Engineer: How does a nanobody grip a helical surface where charged side chains crowd around patches of nonpolar ones? The target is a bacterial ribbon-helix-helix domain protein, the antitoxin component of a toxin-antitoxin system.

Target sequence: MARIIIEPESASNLRNLVSLAVENQLKIMEFGIAKTRRKLLEMEQKIGMNSRDFYERFQKGELGDDLKFIRWAGECETLERLERDYAELQGMELCS

Starting nanobody: DVQLVESGGGLVQAGGSLRLSCAASGFTFSRYLMYWGRQAPGKGREWVSDISSDSRYTYYASSVKGRFTISRDNAKNTLYLQMNNLKPEDTALYYCVKLGLFFTPDGEQVWGQGTQVTVSS

Modelled complex:
Amino acid sequence: MARIIIEPESASNLRNLVSLAVENQLKIMEFGIAKTRRKLLEMEQKIGMNSRDFYERFQKGELGDDLKFIRWAGECETLERLERDYAELQGMELCS
Amino acid sequence: DVQLVESGGGLVQAGGSLRLSCAASGFTFSRYLMYWGRQAPGKGREWVSDISSDSRYTYYASSVKGRFTISRDNAKNTLYLQMNNLKPEDTALYYCVKLGLFFTPDGEQVWGQGTQVTVSS
Repeated sequence: MARIIIEPESASNLRNLVSLAVENQLKIMEFGIAKTRRKLLEMEQKIGMNSRDFYERFQKGELGDDLKFIRWAGECETLERLERDYAELQGMELCS
Repeated sequence: DVQLVESGGGLVQAGGSLRLSCAASGFTFSRYLMYWGRQAPGKGREWVSDISSDSRYTYYASSVKGRFTISRDNAKNTLYLQMNNLKPEDTALYYCVKLGLFFTPDGEQVWGQGTQVTVSS
């Protein structure tokens, strides 16, 4: 669990502003995750393969270098990074 | 033991309205983006609408925008879809989804069983 410490302890207005900024960032990230997941669903429906299976095969070099696969893998990579950061920020505590 | 239970489906004439509900349990509902998907017979899954954890952001597929309204009640752990001016093309199994993290084991996406909506012409 990640923690952010606000000093001095009497800075309650700063704590509230940081909390609001973090909450707003989490919502922007939720929106981005949903958007990327919608793109993945569209690609899955077109190709007939789920993105998890696709990404495993792509990383093993089993699918070649077609531009559609490179774009699909890029979306998977974007989603992985965004989701990792979202989970860390969502689990963060503000301390003072 | 995450559970999502949809209700409110049925048979309705074109131009009619239905309100779908999704009762959620087994997780902190207020922390997660939720979405409605649908699947018509012989067709792929379609992402119909989603709503952020605090209802600030919503999305609608172009096929339903202006006719459907997503909402949530975090105090009741319930997701809603108000469907107005229904068309035969809206006939599908509708399911709610807890948006899990695609790349983490504990963030697994969870689907409900779905509720059937049938729109007669």

Analyst: These effects all come from predicted structures, so real binding may differ. Numbering runs sequentially along each chain, with no antibody scheme. Each candidate is made from, and compared with, the baseline, the best design so far.

Engineer: What does F102L do in CDR3?

Analyst: It is predicted to strengthen binding and becomes the baseline. Leucine gives up the ring's packing against target S51 and R52, but still meets R37 and L79 and keeps the backbone hydrogen bonds to R52 and E83. Binder L101 gains target Y86, so a smaller side chain may let the loop settle better.

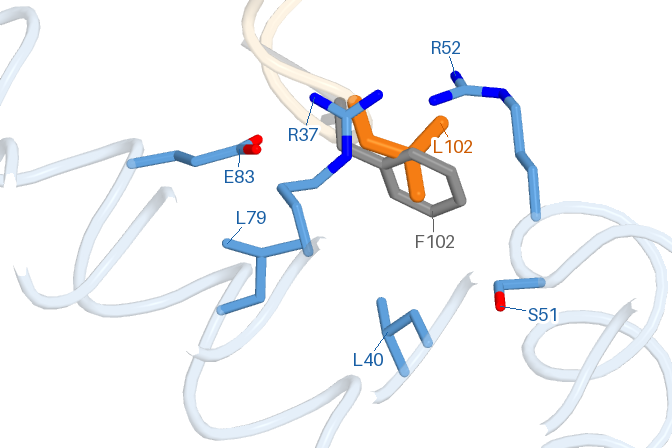
F102L is shown with the old side chain gray, the new one orange, and target residues including R37, L79 and E83 blue. Dashes in these pictures mark polar contacts in a single prediction; the text counts only contacts that most of the models share.

Engineer: And S53T in CDR2?

Analyst: Predicted affinity rises, and the substitution is kept. Threonine preserves serine's hydrogen bonds to target E30, adds one to K27, and nestles against E30, probably helped by its extra methyl group.

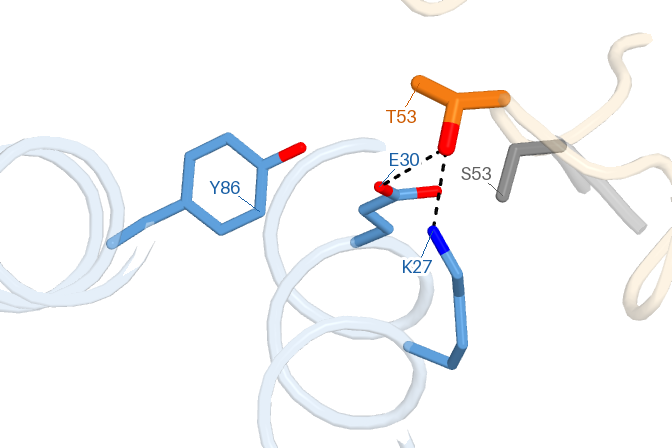
S53T appears with target K27, E30 and Y86.

Engineer: What about R56E in the same loop?

Analyst: Predicted affinity holds level, so the baseline stays. Arginine hydrogen-bonds to target N24 and lies against K27, whereas glutamate only grazes K27. Those arginine contacts seem dispensable.

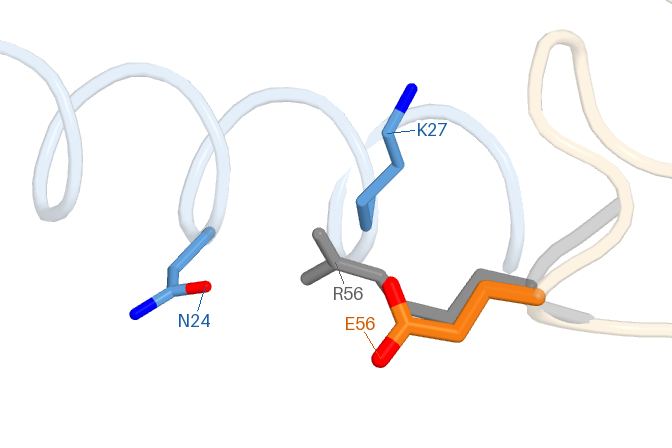
R56E is drawn beside target N24 and K27.

Engineer: How does L33I in CDR1 fare?

Analyst: Predicted binding is about the same, and leucine stays. Both isomers rest against target E30 and the target's own I33, suggesting that either branching pattern fits.

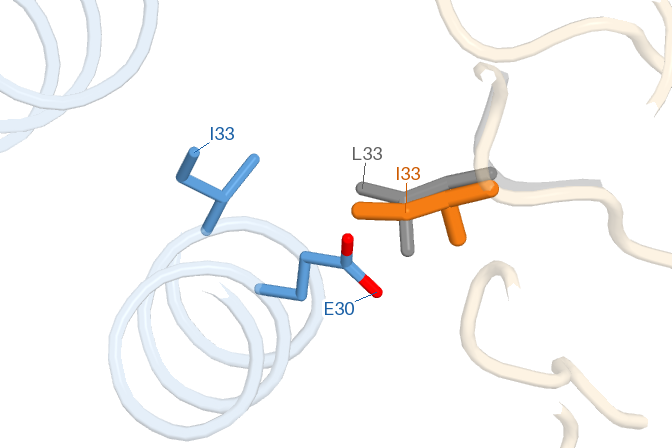
Binder L33I is shown with target E30 and I33.

Engineer: What happens with D54R in CDR2?

Analyst: The candidate is expected to bind about equally well and is set aside. Aspartate's contact with target K27 gives way to a salt bridge with E23, while binder T53 loses its hydrogen bond to K27. Gain and loss may cancel.

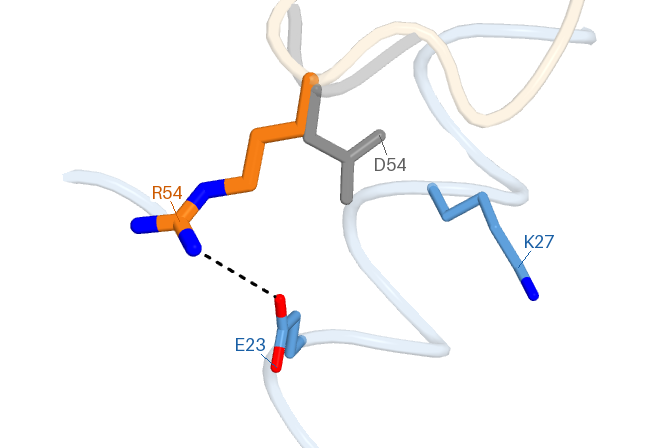
D54R appears with target E23 and K27.

Engineer: And L33I+L99F+Q109E, spanning CDR1 and CDR3?

Analyst: This is predicted to destabilize the complex greatly. Binder residue 99 shifts from target R37 to target I33, which binder residue 33 no longer reaches. Binder E109 turns a hydrogen bond to R37 into a salt bridge, but binder T53 loses bonds to target K27 and E30. Since L33I alone is neutral, suspicion falls on the other substitutions or the combination.

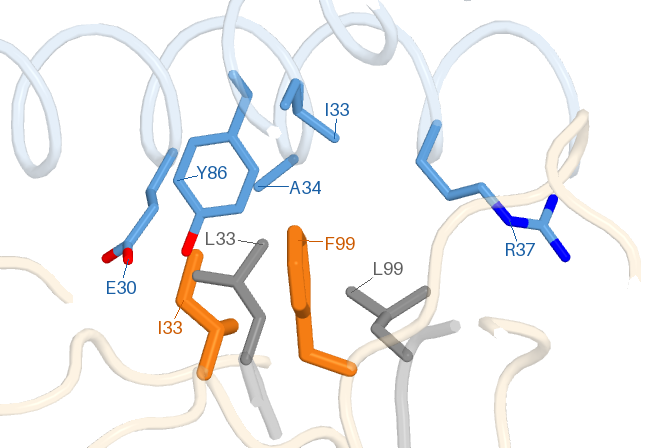
L99F and L33I are shown near target E30, I33, A34 and R37.

Engineer: What does T53N do?

Analyst: Predicted affinity falls sharply. Asparagine scarcely reaches target K27 and loses threonine's hydrogen bonds to K27 and E30. Polarity alone seems insufficient, and the short reach of a hydroxyl, shared by serine and threonine, probably matters.

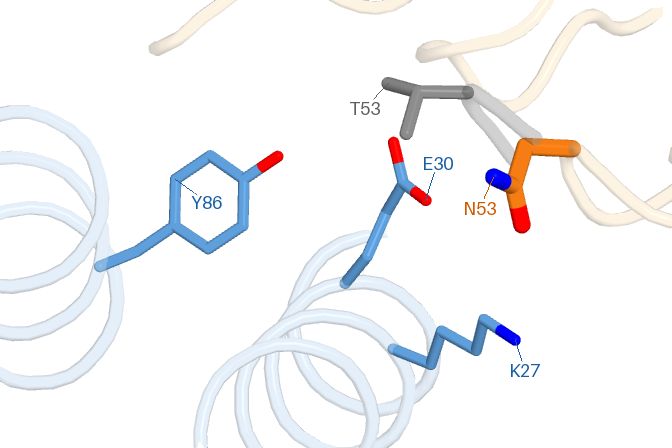
T53N is drawn with target K27, E30 and Y86.

Engineer: How about G100E in CDR3?

Analyst: It is expected to be a much weaker binder. The backbone hydrogen bond to target R37 survives, yet binder T53, in another loop, loses much of its hold on target K27 and E30. Adding a side chain may change how the nanobody sits.

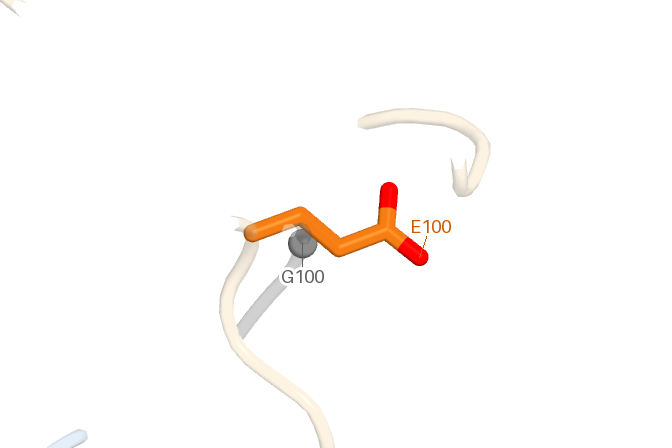
G100E is shown with no target residue close enough to draw.

Engineer: What comes of R56D?

Analyst: Predicted binding is essentially unchanged, so arginine remains. Aspartate trades the hydrogen bond to target N24 for a salt bridge with K27, while binder T53 and D54 lose their contacts with that lysine. The neighbours may be competing for one partner.

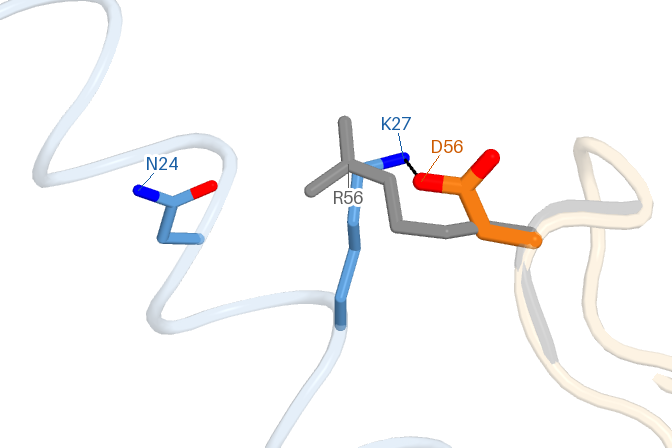
R56D appears beside target N24 and K27.

Engineer: And G100K?

Analyst: It is predicted to weaken binding severely. The backbone bond to target R37 again persists, while binder T53 loses its hydrogen bonds to target K27 and E30. With both charges faring poorly, glycine's small size or backbone freedom is the likelier requirement.

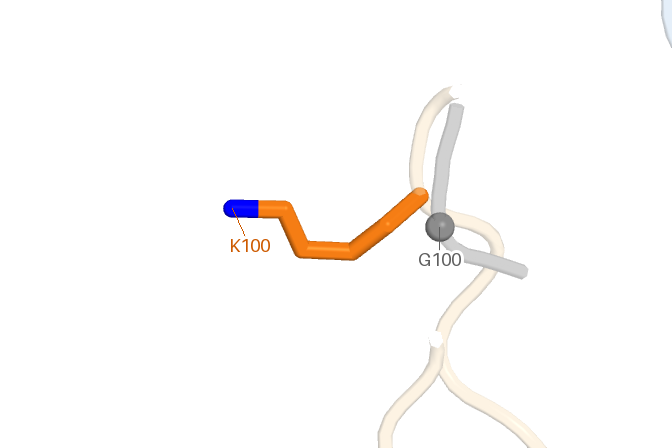
G100K is pictured with no target residue within drawing range.

Engineer: How does L102W compare?

Analyst: Predicted affinity falls steeply. Tryptophan adds packing against target S51, R52 and C76, but binder F103 loses its contact with target L79 and its backbone bond to E83, and binder L101 leaves target Y86. As with phenylalanine, bulk here seems to cost the neighbours.

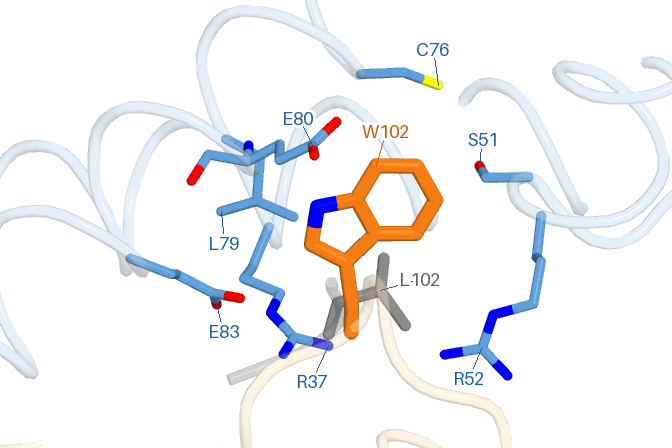
L102W is shown among target R37, S51, R52, C76 and L79.

Engineer: What about L101K, next door?

Analyst: The substitution is predicted to destabilize the complex considerably. Lysine still touches target E83, but forms no salt bridge and loses Y86. Binder L102 and Q109 also lose contacts with target R37, suggesting that leucine's nonpolar fit positions much of CDR3.

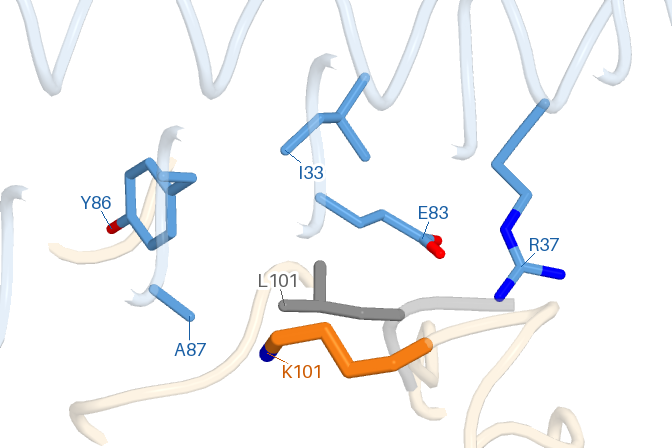
L101K appears with target R37, E83, Y86 and A87.

Engineer: And F103Y, further along CDR3?

Analyst: It is predicted to weaken binding. Phenylalanine lies among target Y55, C76, L79 and E80, and tyrosine loses the first two. The added hydroxyl probably fits poorly in this largely nonpolar pocket.

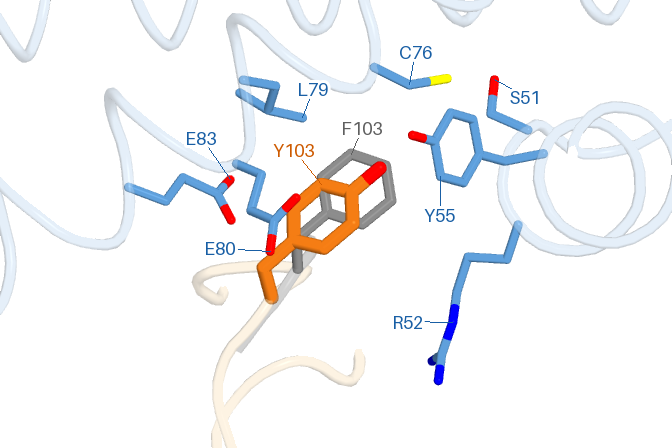
F103Y is drawn with target Y55, C76, L79 and E80.

Engineer: What does L33I+S52G+D54R do across CDR1 and CDR2?

Analyst: It is predicted to stabilize the complex, and all three substitutions enter the baseline. Binder R54 leaves target K27 to lie against E23 and form a salt bridge with it. Binder G52 largely gives up serine's contact with target E30, and binder R31 gains contacts with target Q90. L33I and D54R are each neutral alone, so glycine may help CDR2 adjust, but no candidate isolates it.

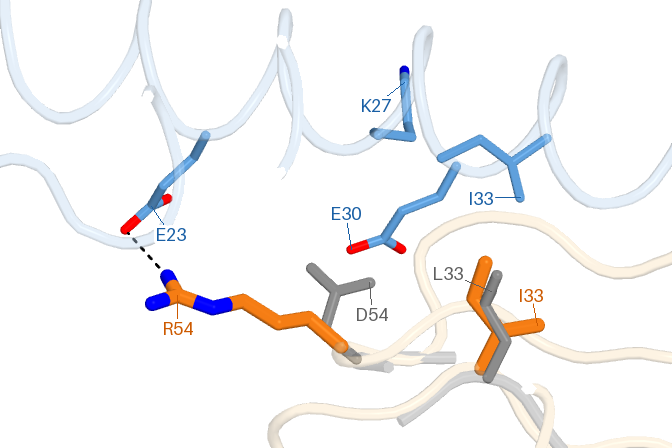
L33I and D54R are shown with target E23, K27, E30 and I33.

Engineer: How about I33L+Y57W+L102N, one in each CDR?

Analyst: This is expected to be a far weaker binder. Binder residue 33 keeps its contacts, but W57 retains only target K27, losing tyrosine's contacts with E30 and F31, including a hydrogen bond to the E30 backbone. Binder N102 loses target R37, L79 and the backbone bond to R52. Either site could account for the decline.

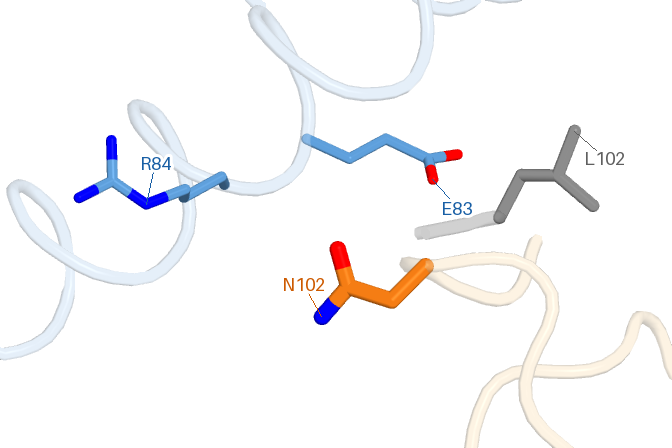
L102N appears near target E83 and R84, with the old binder laid onto the new pose.

Engineer: What happens with L99D?

Analyst: Predicted affinity falls a long way. Leucine rests against target A34 and R37, whereas aspartate forms a salt bridge with R37 but also approaches the negative E83. Repulsion and lost nonpolar contact plausibly outweigh the new ion pair.

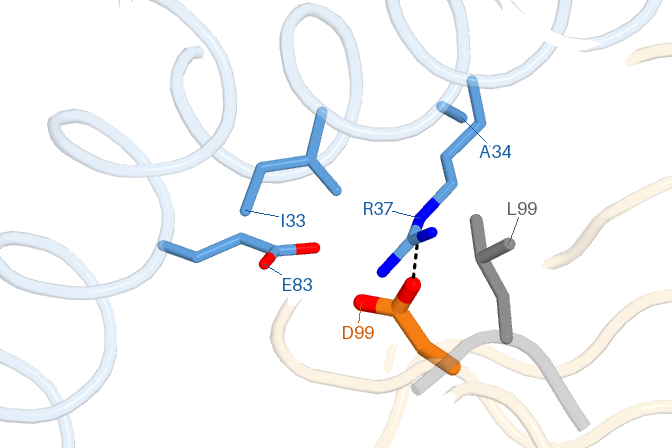
L99D is drawn with target I33, A34, R37 and E83.

Engineer: And L102I?

Analyst: Predicted binding hardly moves, so leucine stays. Isoleucine keeps the same contacts with target R37 and L79 and the backbone bonds to R52 and E83, consistent with a preference for a medium-sized aliphatic side chain.

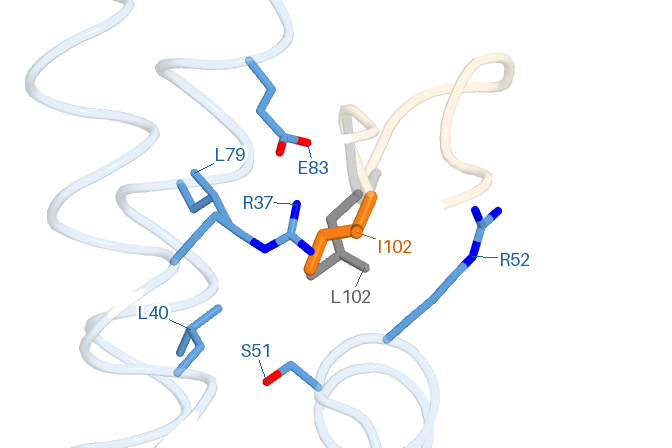
L102I is shown among target R37, R52, L79 and E83.

Engineer: Which design comes out best overall?

Analyst: The one carrying L33I+S52G+S53T+D54R+F102L, which is expected to be a much stronger binder than the start, with a confidently predicted interface.

Its sequence: DVQLVESGGGLVQAGGSLRLSCAASGFTFSRYIMYWGRQAPGKGREWVSDIGTRSRYTYYASSVKGRFTISRDNAKNTLYLQMNNLKPEDTALYYCVKLGLLFTPDGEQVWGQGTQVTVSS

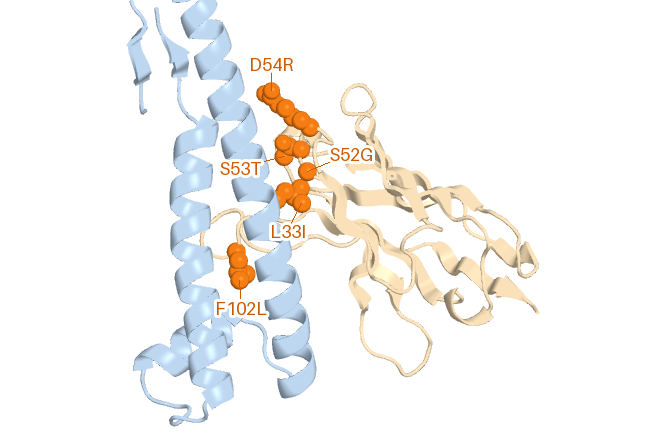
The whole final complex shows the target in pale blue and the binder in pale orange, with side chains that differ from the start as orange spheres.

Engineer: So what does this target want from a binder?

Analyst: The predictions favor a closely fitted, nonpolar CDR3. That means leucine at 99 against target A34 and R37, glycine at 100, leucine at 101 against target Y86, leucine or isoleucine at 102 against target L79, and phenylalanine at 103 reaching target Y55 and C76.

In CDR2 they favor threonine at 53, bonded to target E30, and the pairing of G52 and R54 alongside binder I33. Tyrosine at 57 is probably worth keeping, while 56 accepts either charge. Binder W47, D50 and Y59 surround target R38, though no candidate varies them.

They argue against charges at binder positions 99 to 101, aromatic bulk at 102, a hydroxyl on the ring at 103, and an amide at 53. Charged as this surface is, a new salt bridge alone does not raise predicted affinity, and shape appears to count for more.